# Designing a nanobody against PqqD

The target is coenzyme PQQ synthesis protein D (PqqD) from Nocardia.

Target sequence: MSALTENLTAVVALRPHAVARVTNAGLTMLFDRAKGVMYELNESASTVVGLLAQEPRSLQDIIDALYSEFDGPQEEIAADIQAFIDEFATAGLLTVDAP

Starting nanobody, numbered sequentially along the chain: EVQLVESGGGLVQAGGSLRLSCAASGFTISSYNMYWYRQAPGKQRVVVASILRRIGIRYSNSVKGRFTISRDNAKNTVYLQMNSLKPEDTAVYYCARGEYLSDDSGLHWGQGTQVTVSS

The two are predicted to dock like this:
Amino acid sequence: MSALTENLTAVVALRPHAVARVTNAGLTMLFDRAKGVMYELNESASTVVGLLAQEPRSLQDIIDALYSEFDGPQEEIAADIQAFIDEFATAGLLTVDAP
Amino acid sequence: EVQLVESGGGLVQAGGSLRLSCAASGFTISSYNMYWYRQAPGKQRVVVASILRRIGIRYSNSVKGRFTISRDNAKNTVYLQMNSLKPEDTAVYYCARGEYLSDDSGLHWGQGTQVTVSS
């Protein structure tokens, strides 16, 4: 996990080449036009990408949005979201920048 | 001990289908990233499909719409359904397991299964 994904005020944005499309099933497909790969996102990843497709969001705002959809300890939910933002950033699908 | 055992390869005519299986032992497949790679003769090993624990499923453009990765957690098995096969799909197909955040040098590999697509 990078140091920036531990900073909850960091701003998260989709990269321009990461193109989202909602399927008939309500889940999101994400196309990485730079690497030529396609993702069929799970429910939580679809929620995150849906938020980012509207506008850049702070990591805290993303986590807060997912709190309302998840049962469980908030610390575990936040850690999972931070880890998954880090994975997306590593894959080149989004940026994480200090405010 | 971590083991991955691929099966289901063989000779098939172009346009045909095969289903590959990867039986995993020594770990729970739902806790890891799981991959199918292939290596064509004279070429480097490349990923074609993945189940990414926190993200979902990923396909390369060369196989999207034709290949489907899936898993059966009760059998601890990952599958690759390959439809509309082409001669360029001829390769050894490998199942692999990756750690959280690791997607290159930390993989555990199976032995591979040969797929040959005749024209």
């Amino acid at each position: 996990m990078s140091a920036l994904t531990e900073n909850l005020t960091a701003v998260v944005a989709l990269r321009p080449h990461a193109v989202a499309r909602v399927t008939n099933a309500g889940l999101t497909m994400l196309f990485d036009r730079a690497k030529g790969v396609m993702y069929e996102l799970n429910e939580s990843a679809s929620t995150v990408v849906g938020l980012l497709a509207q506008e850049p969001r702070s990591l805290q705002d993303i986590i807060d949005a997912l709190y309302s959809e998840f049962d469980g300890p908030q610390e575990e939910i936040a850690a999972d979201i931070q880890a998954f933002i880090d994975e997306f950033a590593t894959a080149g699908l989004l940026t994480v920048d200090a405010p | 001990e971590v083991q991955l055992v691929e099966s289901g390869g063989g000779l098939v005519q172009a346009g045909g289908s095969l289903r590959l299986s990867c039986a995993a032992s020594g770990f729970t497949i739902s806790s890891y990233n799981m991959y199918w790679y292939r290596q064509a003769p004279g070429k480097q090993r490349v990923v074609v499909a993945s189940i990414l624990r926190r993200i979902g499923i990923r396909y390369s453009n060369s196989v999207k719409g034709r290949f489907t990765i899936s898993r059966d957690n009760a059998k601890n098995t990952v599958y690759l359904q390959m439809n509309s096969l082409k001669p360029e799909d001829t390769a050894v197909y490998y199942c692999a397991r990756g750690e959280y955040l690791s997607d290159d040098s930390g993989l555990h590999w199976g032995q591979g299964t040969q797929v040959t697509v005749s024209s």

All structures, and all judgments that a substitution strengthens, weakens or preserves binding, are computed rather than measured.

## 1. R to Y at position 58

In the starting design, R58 of the binder's CDR2 rests against target V37 and Y39. With Y in its place, predicted affinity falls. The mutant cannot be placed reliably on the target, so contacts offer no explanation. The starting design remains the current lead.

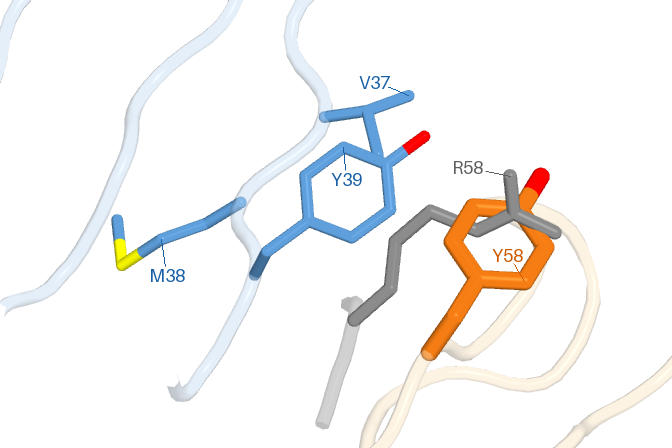
R to Y at position 58 beside target V37, M38 and Y39, with the old side chain gray, the new one orange and target residues blue. In every panel, a dashed line is a polar contact in that particular model; the discussion ignores those that don't recur across predictions.

## 2. Y to R at position 100 and L to I at position 101

Both substitutions lie in CDR3, where Y100 only grazes target E87 and L101 lies against it. Predicted affinity rises, and this mutant becomes the current lead. R100 forms a salt bridge with target D86 and a hydrogen bond to T90, while I101 meets target F88 and A91. Charge pairing and nonpolar packing could both help on this helix, but their shares cannot be separated here.

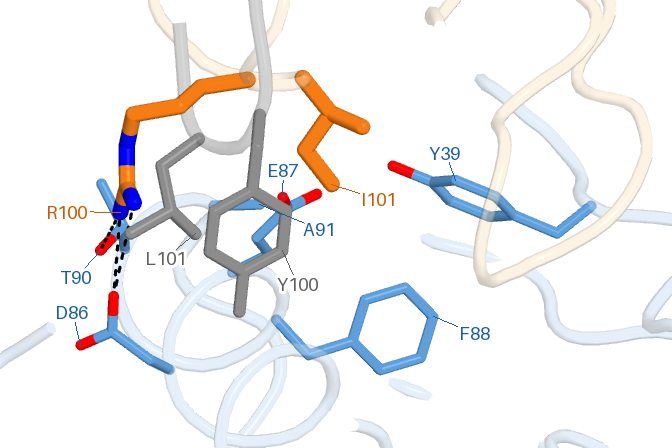
Y to R at position 100 and L to I at position 101 near target D86, F88, T90 and A91, with the old binder laid onto the new pose.

## 3. S to T at position 102

S102 in CDR3 touches target T90, and T adds a methyl group. Predicted affinity is about the same, so S stays. T102 reaches target A91 as well as T90, but the extra contact apparently adds little.

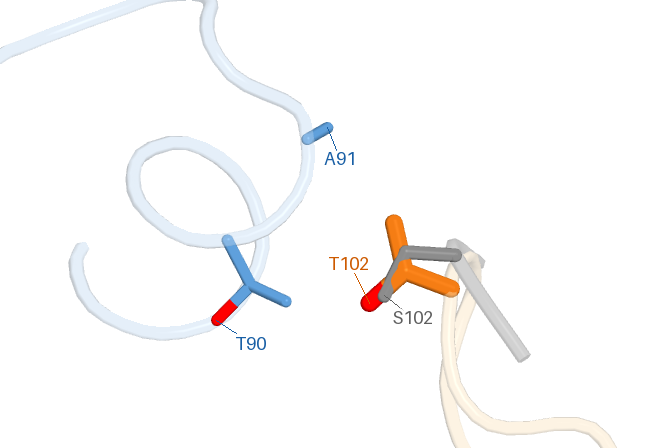
S to T at position 102, with target T90 and A91.

## 4. R to T at position 54

R54 in CDR2 forms a salt bridge with target E87, leans on A83 and makes a backbone hydrogen bond to N42. On substitution with T, predicted affinity falls sharply, and the current lead stands. No dependable pose emerges. A short, branched side chain may be unable to cover the helical surface that R reaches.

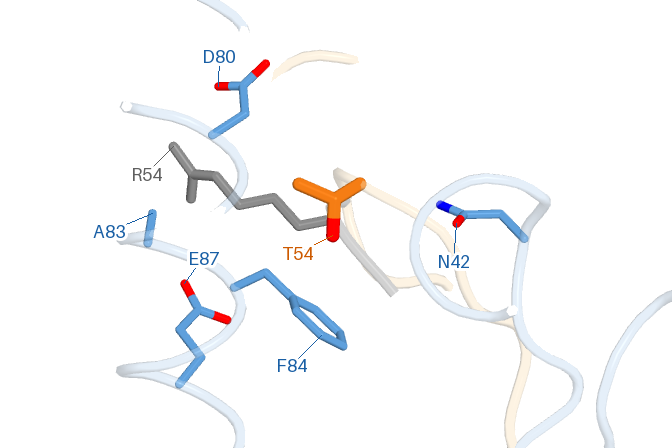
R to T at position 54, laid onto the earlier pose near target N42, A83 and E87.

## 5. I to W at position 57

The backbone of I57 in CDR2 hydrogen-bonds to that of target E40. Introducing W brings a large fall in predicted affinity, and I is retained. The mutant's placement is uncertain, but the bulky ring plausibly interferes with the close approach that backbone pairing requires.

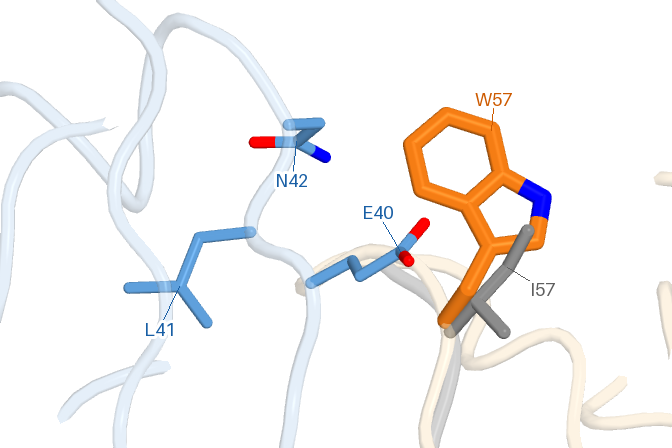
I to W at position 57, with target E40, L41 and N42.

## 6. R to Q at position 100

Binder R100 pairs with target D86 and hydrogen-bonds to T90, while Q is polar but uncharged. Predicted affinity falls, so R stays. Q100 makes no lasting contact with the target. Because I101 is unchanged, this suggests that R100 contributes in its own right, probably by reaching and engaging the helix.

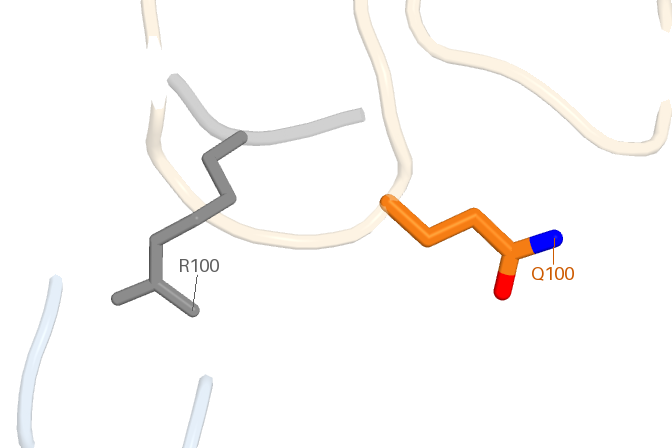
R to Q at position 100, with the old binder laid onto the new pose and no target residue near enough to draw.

## 7. S to D at position 102

This substitution puts a negative charge where binder S102 touches target T90. Predicted affinity rises sharply, and D102 joins the current lead. It forms a salt bridge with K35 in a target loop. Elsewhere, target Y39 gains a hydrogen bond from binder R58 and packing from I101. Since neutral T made no difference here, the charge is the likely cause.

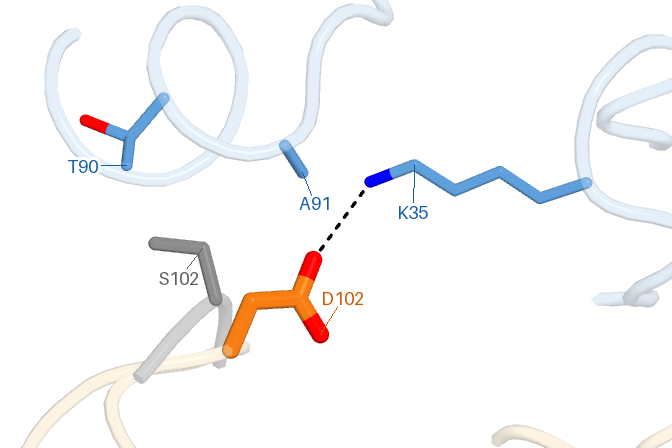
S to D at position 102, with target K35, T90 and A91.

## 8. L to Y at position 52 and R to Q at position 53

In CDR2, L52 sits against target Y39, and R53 just brushes target N42. With both substituted, predicted affinity falls steeply, and neither change is kept. The complex cannot be modelled with confidence. Crowding by the larger Y52 is possible, but losing R53 could matter too.

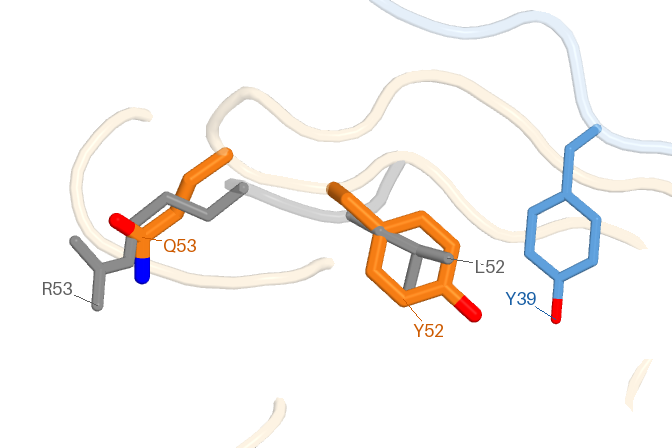
L to Y at position 52 and R to Q at position 53, laid onto the earlier pose beside target Y39.

## 9. R to Q at position 58

Binder R58 now lies across target V37 and Y39 and hydrogen-bonds to the latter. Predicted affinity falls with Q, leaving the current lead in place. Q58 still touches Y39 but loses V37 and the hydrogen bond. Binder I55 and I101 also leave Y39 and gain contacts with target E87, while binder Y59 meets target E40. The shorter side chain seems to hold this strand less well.

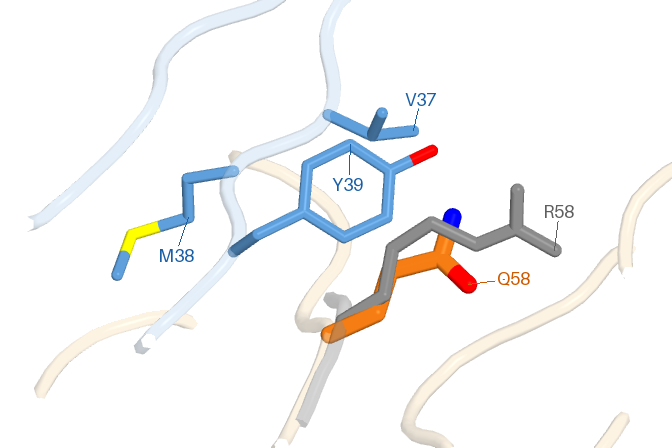
R to Q at position 58, with target V37, M38 and Y39.

## 10. R to G at position 54

G removes the side chain through which binder R54 contacts target A83 and E87. The fall in predicted affinity is large, and R is kept. There is no trustworthy pose, though lost helix contact and a more flexible loop are both reasonable explanations.

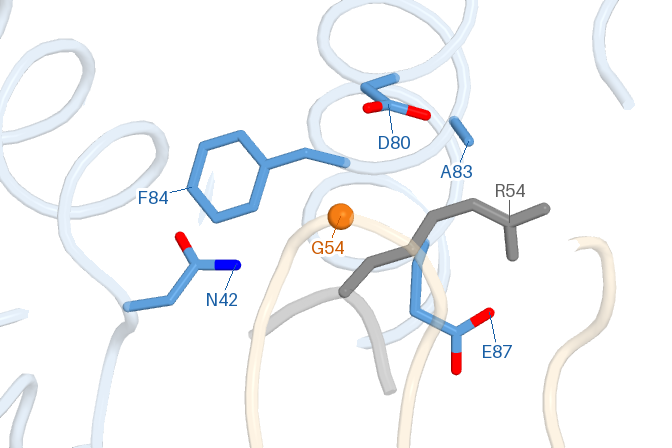
R to G at position 54, with target N42, A83 and E87.

## 11. G to S at position 56 and I to R at position 101

G56 in CDR2 lightly contacts target E40 and N42, while I101 in CDR3 nestles against target Y39, E87 and A91. Predicted affinity falls far below that of the current lead, and both substitutions are dropped. No clear binding arrangement is found. S may disturb a turn that needs G, or R may fit poorly in a largely nonpolar spot, and this mutant cannot distinguish the two.

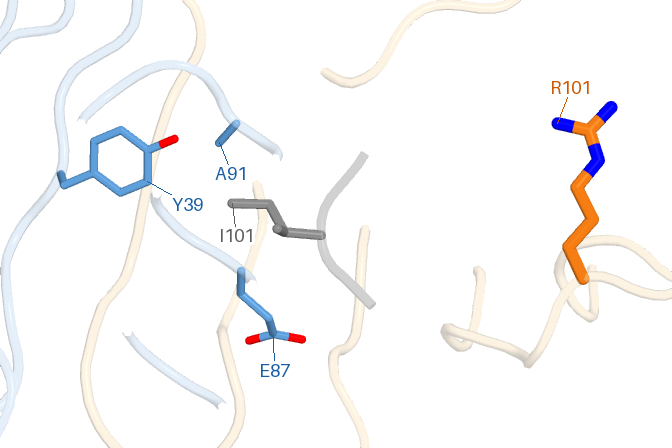
I to R at position 101, laid onto the earlier pose near target Y39, E87 and A91.

## 12. R to Y at position 54

Here an aromatic ring with a hydroxyl replaces binder R54, which contacts target N42, A83 and E87. Predicted affinity falls sharply, so the current lead is unchanged. Without a reliable pose, it is unclear whether the ring, its hydroxyl or the lost charge is responsible.

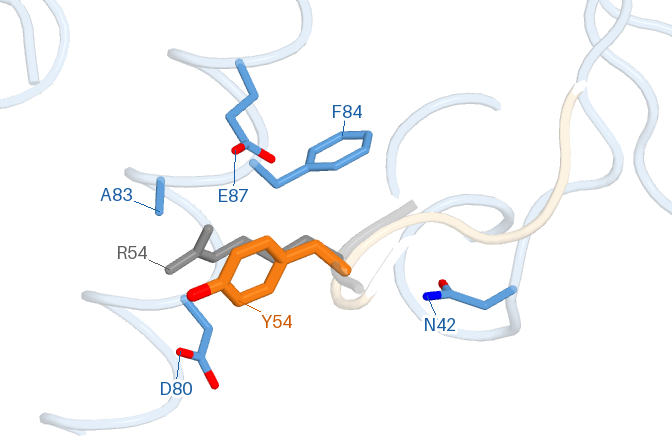
R to Y at position 54, laid onto the earlier pose near target D80, A83, F84 and E87.

## 13. I to L at position 57

Binder I57 pairs with target E40 through the backbone, and L moves its side-chain branch one carbon outward. Predicted affinity rises, making this mutant the current lead. L57 keeps the same hydrogen bond, and binder I101 loses contact with target Y39, so the contacts do not explain the gain. Perhaps L accommodates the pairing more easily than I, without the bulk of W.

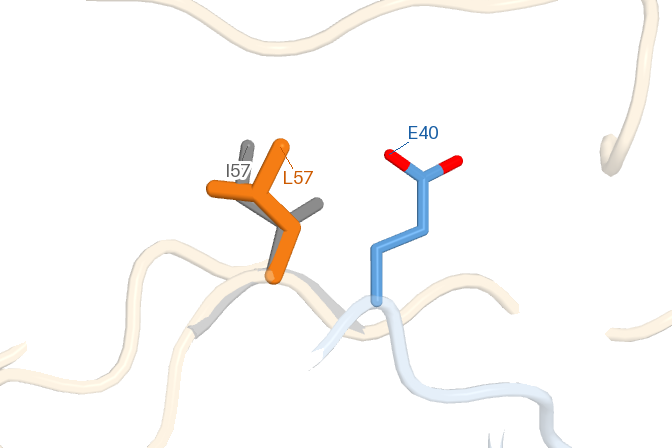
I to L at position 57, with target E40.

## 14. I to Y at position 55

I55 in CDR2 sits among target Y39, F84 and F88 and shares a backbone hydrogen bond with N42. With Y, predicted affinity holds roughly steady, and I stays. Y55 keeps N42, F84 and F88 but trades Y39 for packing and a hydrogen bond with target E87. Binder I101 gains contacts with target E87 and F88, while binder R54 loses A83. The gains and losses appear to cancel.

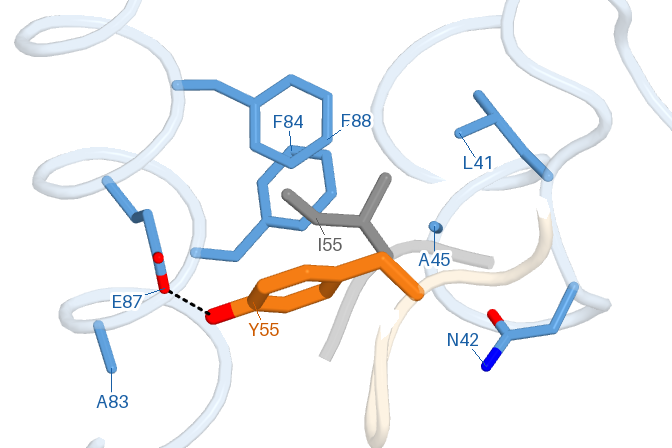
I to Y at position 55, with target N42, F84, E87 and F88.

## 15. R to H at position 58

H puts a compact ring where binder R58 covers target V37 and Y39 and hydrogen-bonds to Y39. Predicted affinity falls steeply, and R remains. H58 touches both residues but lacks the hydrogen bond, and binder I55 loses Y39, although binder R54 regains its salt bridge with target E87. Taken with Y and Q, this suggests that the site favors the long, flexible chain and charged tip of R.

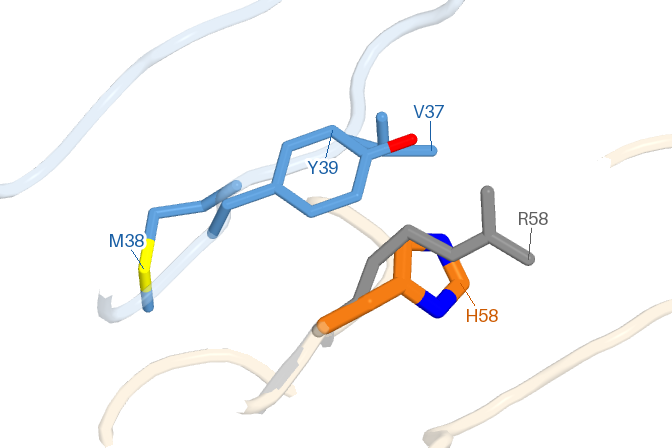
R to H at position 58, with target V37, M38 and Y39.

## 16. R to W at position 100

In the current lead, R100 makes only glancing contact with target D86 and T90. Substituting W leaves predicted affinity essentially level, so R is carried forward. W100 lies against target D86 and E87. Binder I101 gains a backbone hydrogen bond to E87, and binder R54 switches its salt bridge from target D80 to E87. A broad ring may supply through packing what R offers through charge, whereas Q provided neither.

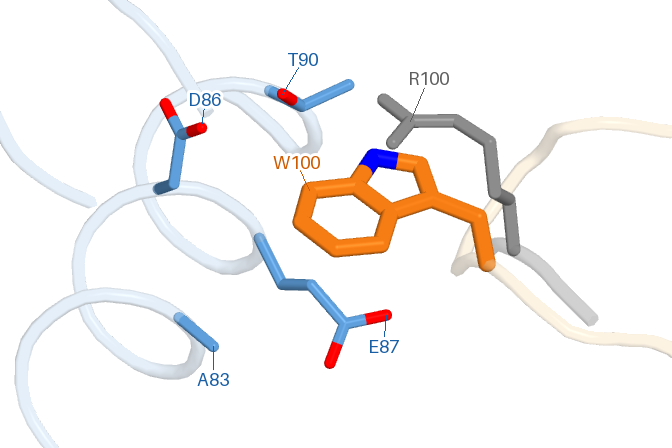
R to W at position 100, with target D86, E87 and T90.

## 17. R to F at position 54

Binder R54 now forms a salt bridge with target D80, touches A83 and makes a backbone hydrogen bond to N42. With F, predicted affinity rises, and the mutant becomes the current lead. F54 rests on target D80, A83 and F84, while binder I101 gains a backbone hydrogen bond to target E87 and contact with T90.

The ring probably covers helical surface that T and G are too small to reach. Y differs from F only by a hydroxyl, which may be hard to accommodate here. However, Y was tried before L57 was adopted, so the background may also matter.

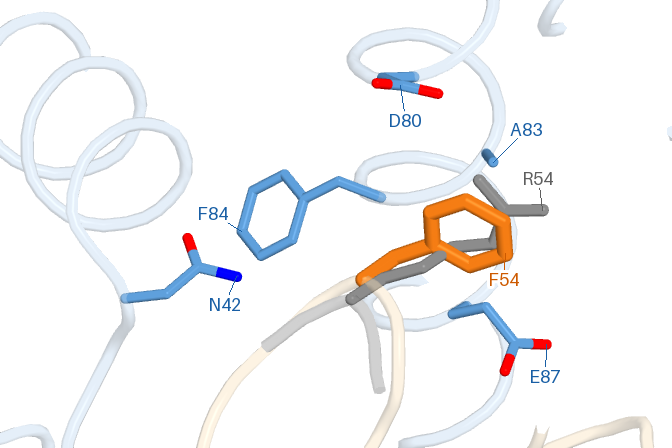
R to F at position 54, with target D80, A83 and F84.

## The best design and what the target favors

The best design of the series carries F54, L57, R100, I101 and D102. Its predicted affinity is far above that of the start, and its interface is modelled with confidence.

Final sequence: EVQLVESGGGLVQAGGSLRLSCAASGFTISSYNMYWYRQAPGKQRVVVASILRFIGLRYSNSVKGRFTISRDNAKNTVYLQMNSLKPEDTAVYYCARGERIDDDSGLHWGQGTQVTVSS

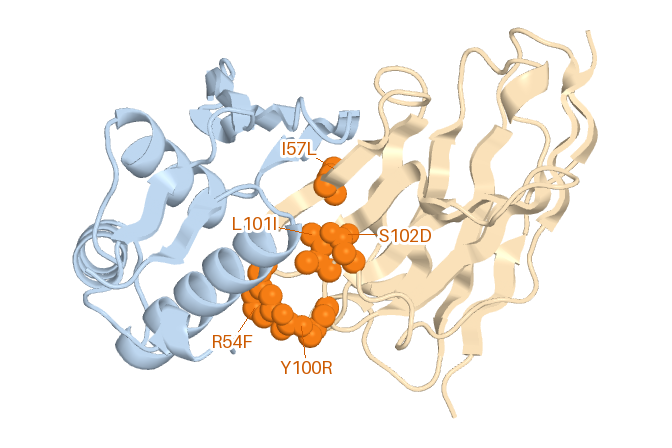
The final complex, with the target pale blue, the binder pale orange and side chains that differ from the start as orange spheres.

The predictions favor a binder that pairs its backbone with the target stretch from G36 to N42, using binder N61, Y59, L57 and I55. Along this stretch they prefer L at position 57 and R at position 58, which covers target V37 and Y39. Binder L52 also meets Y39, while Y59 and K64 rest on target M38.

Against the target helix, the predictions favor F at position 54 and a sizeable hydrophobic side chain at position 55, where I and Y fare alike. Binder I101 also lies here, though its effect is never isolated. Complementary charges complete the interface: binder D102 pairs with target K35, and binder R100 with target D86, although W does about as well at position 100.

The predictions argue against T, G or Y at position 54, W at 57, Y, Q or H at 58, and Q at 100. They also disfavor Y52 with Q53 and S56 with R101, each judged only as a pair.